Q: The target is a Knr4/Smi1-like domain-containing protein from Acinetobacter, with this sequence: MVDAYLLDRLSKFYKDNQEMKGVPLTLDDINNVENILKIKLPEDYKLFVSTYGGSYAGLAIYGLKNAEMMGDETVIELTNRARKLLDDLKVDNYILKSVVVSDDGAGNPIFINVNGEVYIYYVDNGEYNKLGDSLGDVIEENFHEW

The starting minibinder is: GKEARKKLTKLTGTIRDYFEFKAYFEEELGELEPGSEEYEELEAHAKKVLGNFLAQIAEELAEFLIALAKDIAEANQ

The two are predicted to dock like this:
């Protein structure tokens, strides 16, 4: 869960590391992403990106206008890329109901399912691996204030 | 095993992030006059951030190697 304590820690971190924070998504931005992807975005993700945009929080979490260091790829592009990959492989497209918010640097998408659970999909063998019960839990596991 | 793969996944992600930060700072520093106050301030910040990433990579490499060694030991039982 992305709770008030985690938000306070993130906000303090970004004051000293502004290059790691993106441009917050507006309500219109969120509605547009939901309409394009045909899903309801997870609550933890919406809270995170509406507060910080696509930002680095121990891992790169993509939005629309991301942190300066993260490059220009959007959550829409990441999700559509993964959907096309699975469609081309003729696998049940579990990701159609999910949002891809990150990756592992090796092309394996990290996504949040309809229950708010965070998974990675390993492209080479088709396996799913659970990273956490929520985006907030994944951030807590990866985020280090320095 | 699954645990070693998770550790490897985290490590590769952190290495990718390190190089993206490094490239970002190199580009930003290249836009500033060497020796200026702005250059020196950004350079000091970049060294702190990149140093923290290198420390995290070292820690994650060690965690991966431990997980891998455990998987090898279990396979030999």
């Amino acid at each position: 869960m992305v709770d008030a304590y985690l938000l306070d820690r993130l906000s303090k971190f970004y004051k000293d590391n502004q290059e790691m924070k993106g441009v917050p998504l507006t309500l219109d931005d969120i509605n547009n992403v939901e309409n394009i992807l045909k899903i309801k975005l997870p609550e933890d993700y919406k809270l995170f990106v509406s507060t910080y945009g696509g930002s680095y929080a121990g891992l790169a979490i993509y939005g629309l206008k991301n942190a300066e260091m993260m490059g220009d790829e959007t959550v829409i592009e990441l999700t559509n890329r993964a959907r096309k990959l699975l469609d081309d492989l003729k696998v049940d497209n579990y990701i159609l109901k999910s949002v891809v918010v990150s990756d592992d640097g090796a092309g394996n998408p990290i996504f949040i399912n309809v229950n708010g659970e965070v998974y990675i999909y390993y492209v080479d063998n088709g396996e799913y691996n659970k990273l956490g019960d929520s985006l907030g839990d994944v951030i807590e596991e990866n985020f280090h204030e320095w | 095993g699954k645990e070693a793969r998770k550790k490897l996944t985290k490590l590769t992600g952190t290495i990718r992030d390190y190089f993206e930060f490094k490239a970002y700072f190199e580009e930003e520093l290249g836009e500033l006059e060497p020796g200026s106050e702005e250059y020196e301030e950004l350079e000091a910040h970049a060294k702190k951030v990149l140093g923290n990433f290198l420390a995290q990579i070292a820690e994650e490499l060690a965690e991966f190697l431990i997980a891998l060694a455990k998987d090898i030991a279990e396979a030999n039982q």

All structures and effects on binding here come from computation, and none has been measured.

What happens with E20D, in the binder's first helix, where Glu20 only grazes the target's Met69?

A: Computed binding is about the same, so the starting design remains the incumbent. Asp20 grazes Met69 too. Shortening a side chain that contributes so little contact, while keeping its charge, probably changes little for the target.

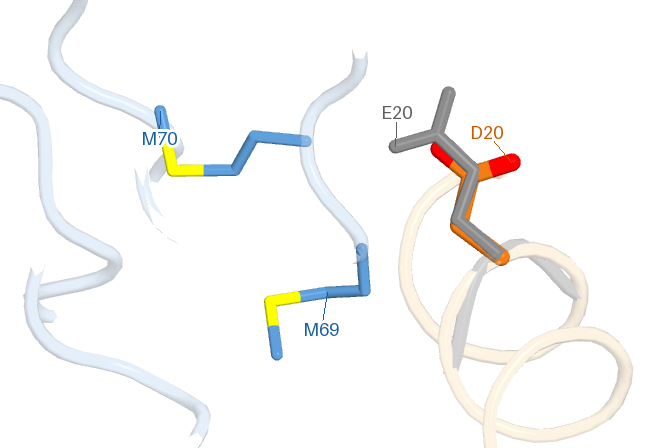
E20D near target Met69 and Met70, with the old side chain gray, the new one orange and target residues blue. Here and below, any dashes link polar atoms that lie close in one sampled model; the description keeps to bonds found in a majority of the models.

Q: How about R5K/T12N/H45L? Arg5 rests against target Tyr122 and forms a salt bridge with Asp124, while Thr12 hydrogen-bonds to the backbone of target Asp104. His45, in the second helix, touches target Asn17 and hydrogen-bonds to Glu19.

A: This mutant ranks lower. Lys5 keeps Tyr122 and pairs with target Glu127 instead, Asn12 hardly reaches the target, and Leu45 meets Glu19 without a hydrogen bond. The lost polar contacts may be responsible, but no single mutation can be blamed.

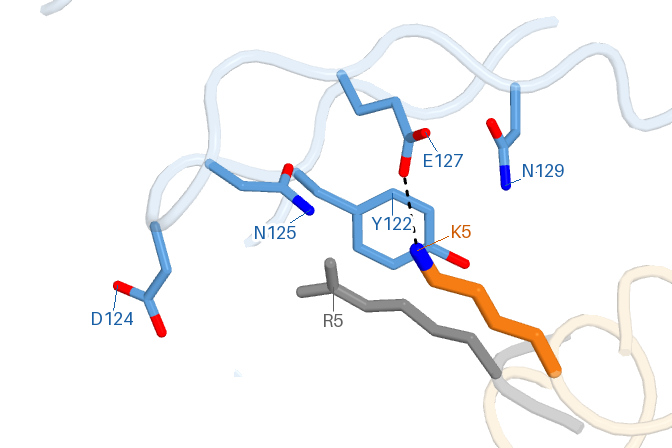
R5K with target Tyr122, Asp124 and Glu127.

Q: Lys2, at the start of the first helix, just brushes target Asn129. What does K2I do?

A: The prediction stays about level, and the incumbent stands. Ile2 settles against Asn129, and binder Lys48 gains contact with target Trp146, but these additions apparently count for little.

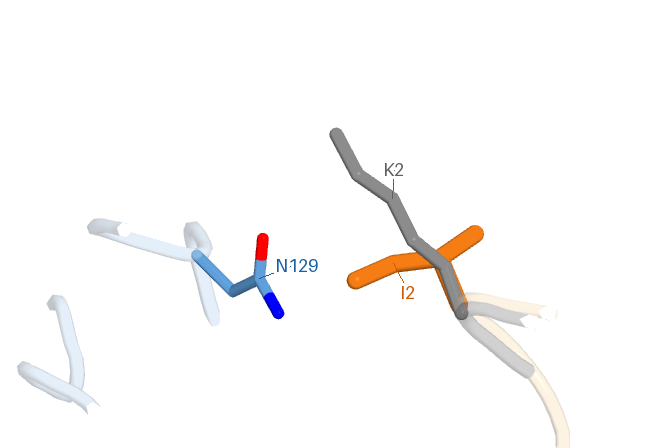
K2I beside target Asn129.

Q: And V49Y, in the second helix, where Val49 lies against target Met20 and Trp146?

A: Computed binding goes down sharply. Tyr49 keeps both partners and adds target Asn17, while binder Phe25 loses contact with target Glu19. The large ring probably crowds a spot suited to something smaller.

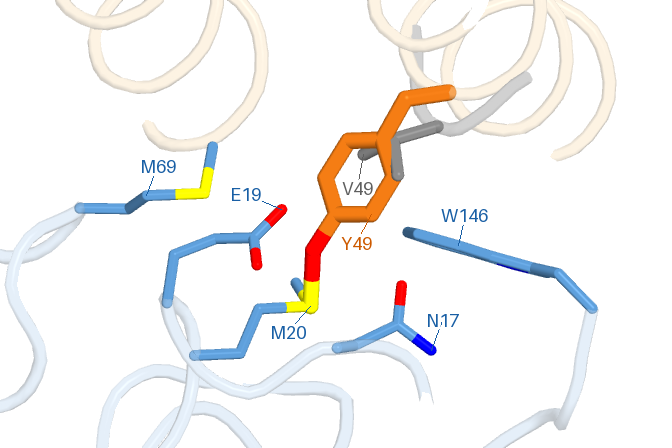
V49Y among target Asn17, Glu19, Met20 and Trp146.

Q: Tyr24, in the first helix, touches target Glu19, Glu68 and Met69 and hydrogen-bonds to Glu68. How does Y24D fare?

A: It comes out behind in the prediction. Asp24 retains only Met69. The likely costs are the loss of the ring's broad surface and hydrogen bond, and a new negative charge near two target glutamates.

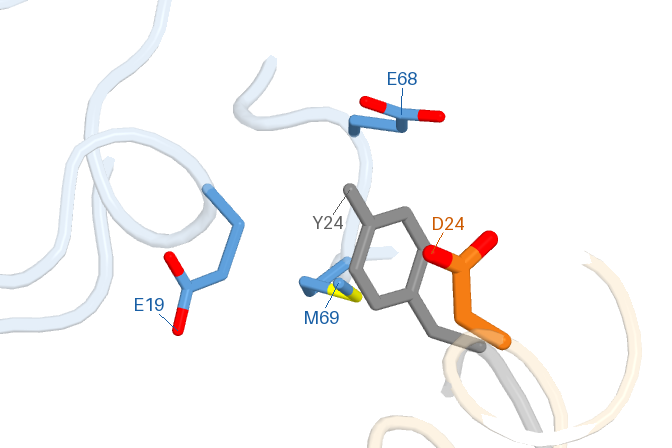
Y24D with target Glu19, Glu68 and Met69.

Q: What about R5L, replacing the arginine that meets target Tyr122 and Asp124?

A: It roughly ties with the incumbent and is not kept. Leu5 still leans on Tyr122, though the salt bridge disappears, as does binder Thr12's hydrogen bond. Neither seems essential here.

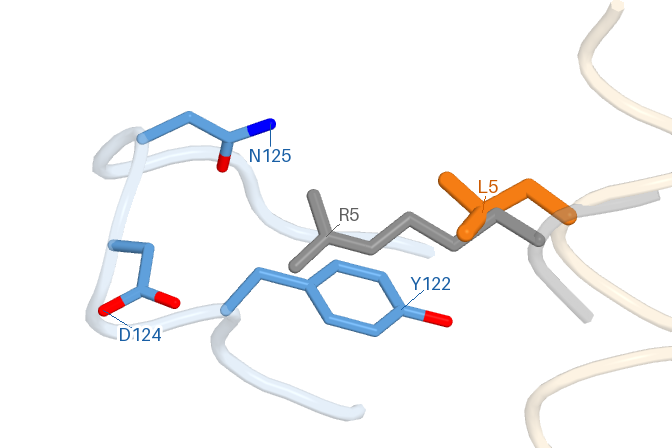
R5L near target Tyr122 and Asp124.

Q: What does V49T do at the binder's contact with target Met20 and Trp146?

A: The ranking hardly moves, so valine stays. Thr49 holds Trp146 but lets go of Met20. Threonine is about as large as valine, so taken with the tyrosine result, this suggests that size matters more here than a fully nonpolar surface.

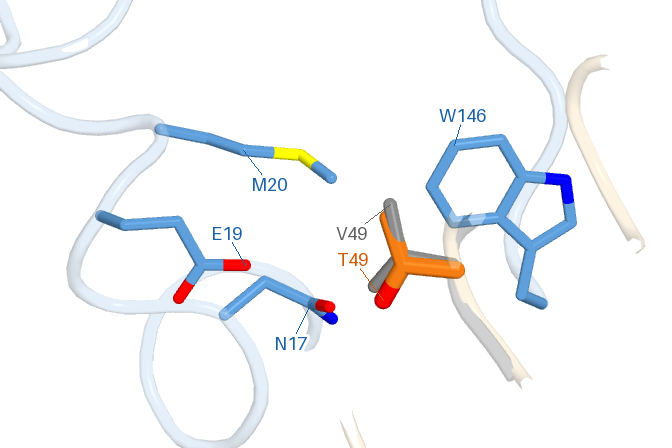
V49T with target Met20 and Trp146.

Q: How does R5V/V49I/N52D compare? Arg5 meets target Tyr122 and Asp124, Val49 meets target Met20 and Trp146, and Asn52, in the second helix, also touches that tryptophan.

A: Computed binding goes down. Val5 keeps only Tyr122, Ile49 keeps only Met20, and Asp52 stays on Trp146. Binder Lys10 and Lys48 gain hydrogen bonds while Thr12 loses its own. Extra bulk at position 49 could contribute, but the three effects cannot be separated.

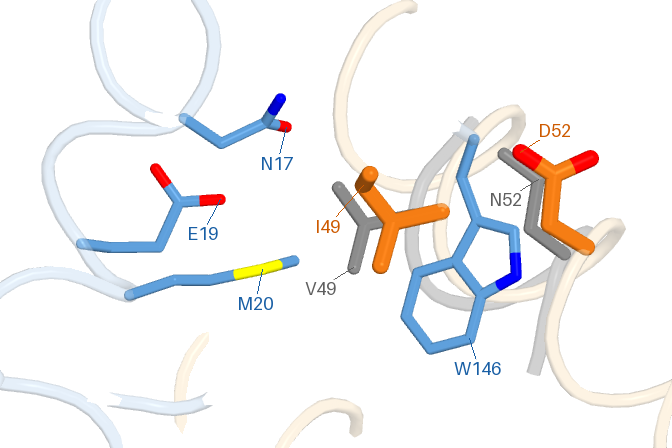
V49I and N52D near target Met20 and Trp146.

Q: And K6R/F21W/Q56Y? In the first helix, Lys6 skims target Tyr122 and Asn129, and Phe21 sits against target Met20, Tyr56 and Met69. In the second, Gln56 skims target His144.

A: The mutant ranks lower. Arg6 gains a hydrogen bond to the backbone of target Leu131 and a salt bridge with Glu141, and the binder's new tyrosine hydrogen-bonds to the backbone of His144. However, Trp21 trades target Tyr56 for Glu19, and binder Thr12 and Arg16 lose hydrogen bonds to the target's backbone. Perhaps the bulkier residues shift the first helix.

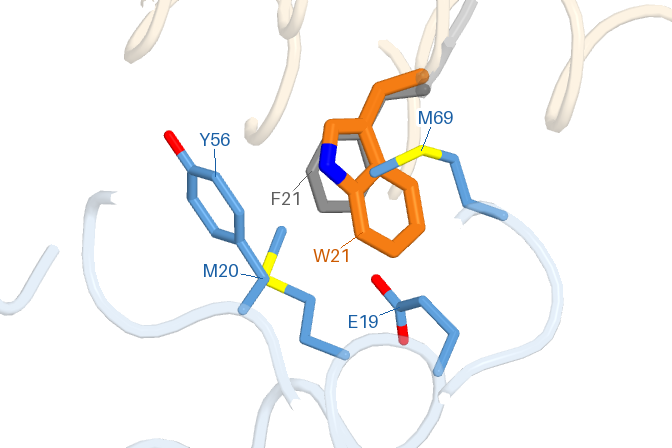
F21W among target Glu19, Met20, Tyr56 and Met69.

Q: Asp17, in the first helix, lies against target Tyr56. What comes of D17A?

A: Computed binding goes up, and this mutant becomes the incumbent. Ala17 keeps the Tyr56 contact, and binder Arg16 loses a hydrogen bond to the target's backbone, so contacts alone do not explain the gain. A methyl group plausibly suits the aromatic ring better than a carboxylate, which is costly to shield from water.

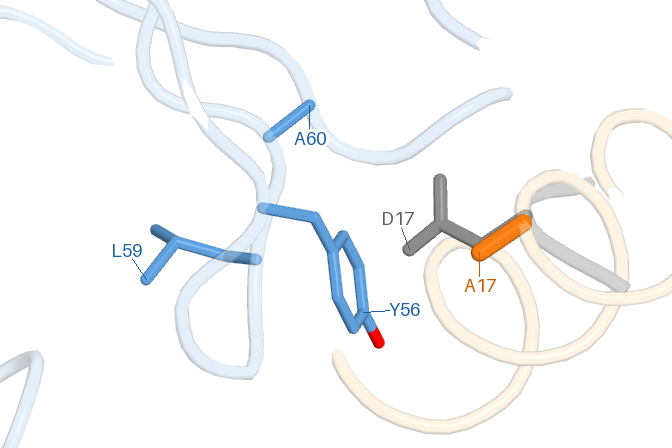
D17A with target Tyr56, Leu59 and Ala60.

Q: With Ala17 in place, what about F53R? Phe53, in the second helix, touches target Tyr56 and Trp146.

A: It falls behind in the prediction. Arg53 leaves both rings and forms a salt bridge with target Glu145, which apparently cannot make up for the aromatic packing.

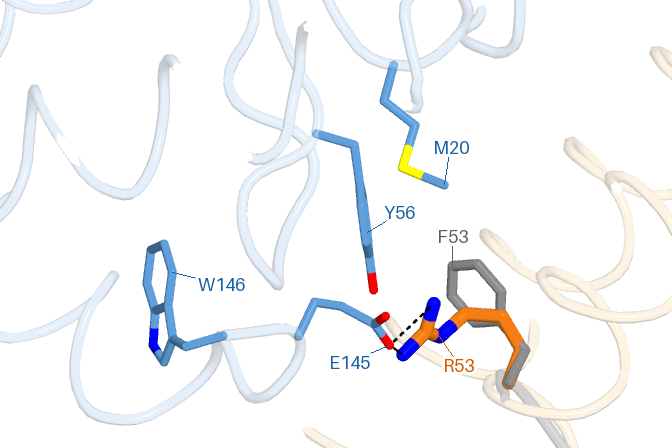
F53R near target Tyr56, Glu145 and Trp146.

Q: Where does A17E/E20L/F21M land? Ala17 touches target Tyr56, Glu20 grazes target Met69 and Met70, and Phe21 now contacts target Glu19, Met20, Tyr56 and Met69.

A: It ranks lower than the incumbent. Glu17 still touches Tyr56, Leu20 makes scant contact, and Met21 loses Tyr56. A penalty for restoring an acid at position 17 would fit the D17A result, though this mutant does not isolate it.

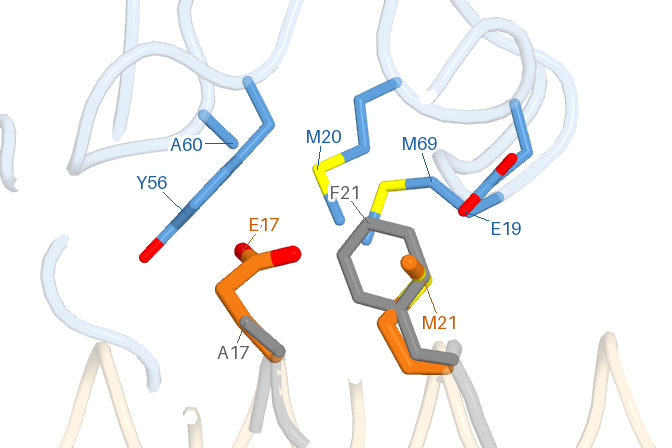
F21M and A17E with target Met20, Tyr56 and Met69.

Q: What if R5F puts a ring where arginine meets target Tyr122 and Asp124?

A: Computed binding drops. Phe5 keeps Tyr122 and loses the salt bridge. Leucine loses that bridge without a penalty, so the rigid ring may simply fit poorly, though the contacts do not show why.

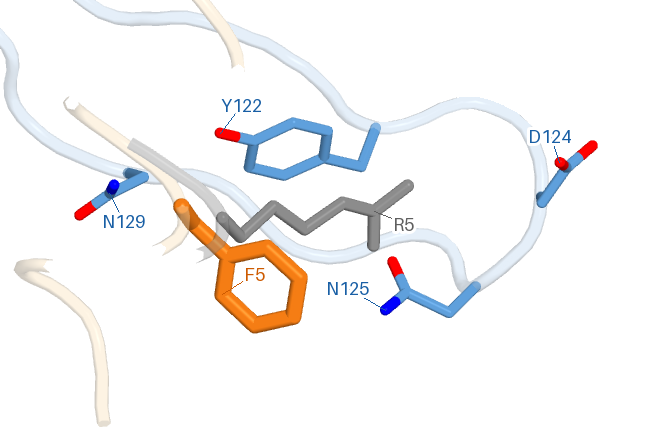
R5F beside target Tyr122 and Asp124.

Q: Thr9, in the first helix, touches target Asp104 and Ile120 and hydrogen-bonds to Tyr122. How does T9S do?

A: It comes out ahead in the prediction and joins D17A in the incumbent. Ser9 gives up Ile120 but hydrogen-bonds to both Asp104 and Tyr122. Binder Lys6 also settles against target Asn129 and Leu131, losing a salt bridge with Glu141. Removing the methyl group may let the hydroxyl take up a better position.

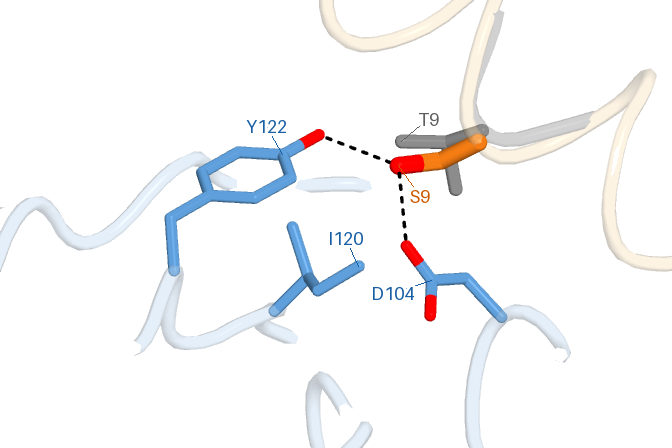
T9S with target Asp104, Ile120 and Tyr122.

Q: And F21T/E27R/N52E? Phe21 contacts target Glu19, Met20, Tyr56 and Met69, Glu27 in the first helix has no stable partner, and Asn52 touches target Trp146.

A: This mutant ranks higher, and all three mutations enter the incumbent. Thr21 touches only Met69, Arg27 brushes target Glu68, and Glu52 stays on Trp146. Binder Phe53 takes over the contact with target Met20 from Val49. A smaller residue at 21 may make room for that, and arginine may suit the acidic surroundings better than glutamate, but the credit belongs to the set.

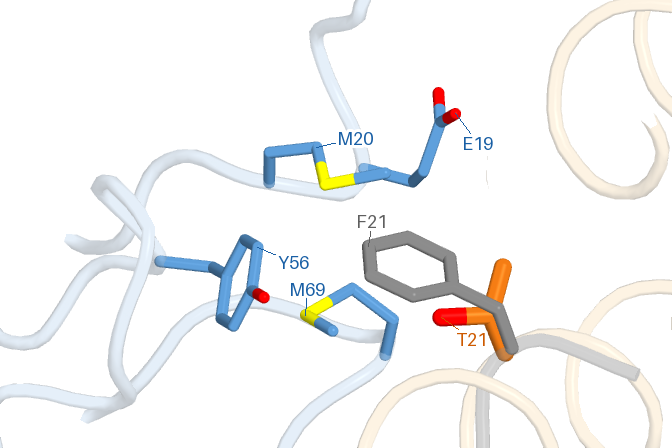
F21T among target Glu19, Met20, Tyr56 and Met69.

Q: Besides its side-chain contacts with target Tyr122 and Asp124, Arg5 now hydrogen-bonds to Tyr122 through its own backbone. What does R5G do?

A: Computed binding is essentially unchanged, and the incumbent keeps arginine. Gly5 retains only the backbone hydrogen bond, again suggesting that this side chain is dispensable.

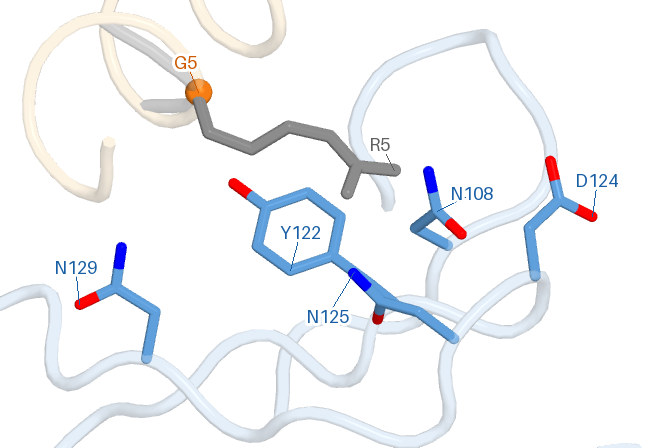
R5G near target Asn108, Tyr122 and Asp124.

Q: What about R5I/Y24E/F53R? Arg5 has those same partners, Tyr24 touches target Glu19, Glu68 and Met69, and Phe53 touches target Met20, Tyr56 and Trp146.

A: It ranks far lower. The prediction cannot place this binder reliably, so no new contacts can be described. Charged replacements at 24 and 53 each come out behind on their own, which makes the loss of both rings the likely cause.

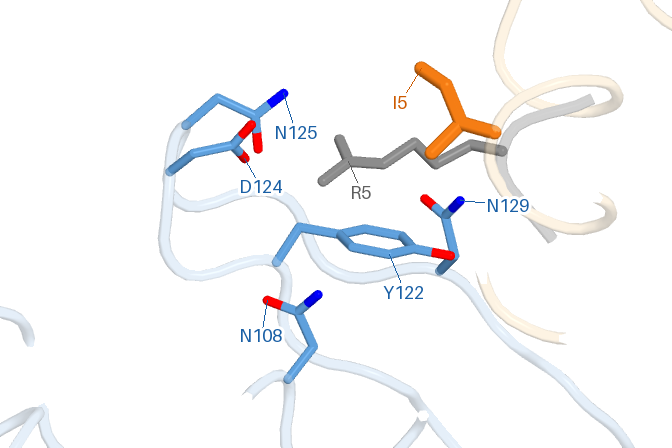
R5I, overlaid on the earlier design's pose, with target Tyr122 and Asp124.

Q: Which design is best overall?

A: The one carrying T9S/D17A/F21T/E27R/N52E, which ranks far higher than the start and has a confidently predicted interface. Its sequence is: GKEARKKLSKLTGTIRAYFETKAYFERELGELEPGSEEYEELEAHAKKVLGEFLAQIAEELAEFLIALAKDIAEANQ

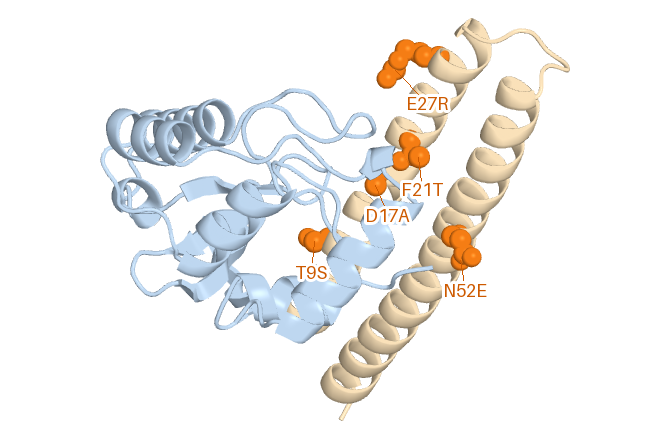
The final complex, with the target pale blue, the binder pale orange and side chains that differ from the start as orange spheres.

Q: What does this target want from a binder?

A: The predictions favor two aromatic anchors: binder Tyr24 against target Glu19, Glu68 and Met69, and binder Phe53 against target Met20, Tyr56 and Trp146. Along the first helix they favor small residues, with alanine at 17 against target Tyr56 and serine at 9 hydrogen-bonding to target Asp104 and Tyr122. Binder Thr12, Gly13 and Arg16 add polar contacts with target Asp103 and Asp104, as His45 does with target Glu19, though no mutant isolates their value. Binder Thr21, Arg27 and Glu52 are favored as a group.

Binder position 49 accepts compact valine or threonine, and position 5 accepts arginine, leucine or glycine. The predictions argue against a bulky ring at either, an acid at 17 or 24, and trading the aromatic packing at 53 for a salt bridge.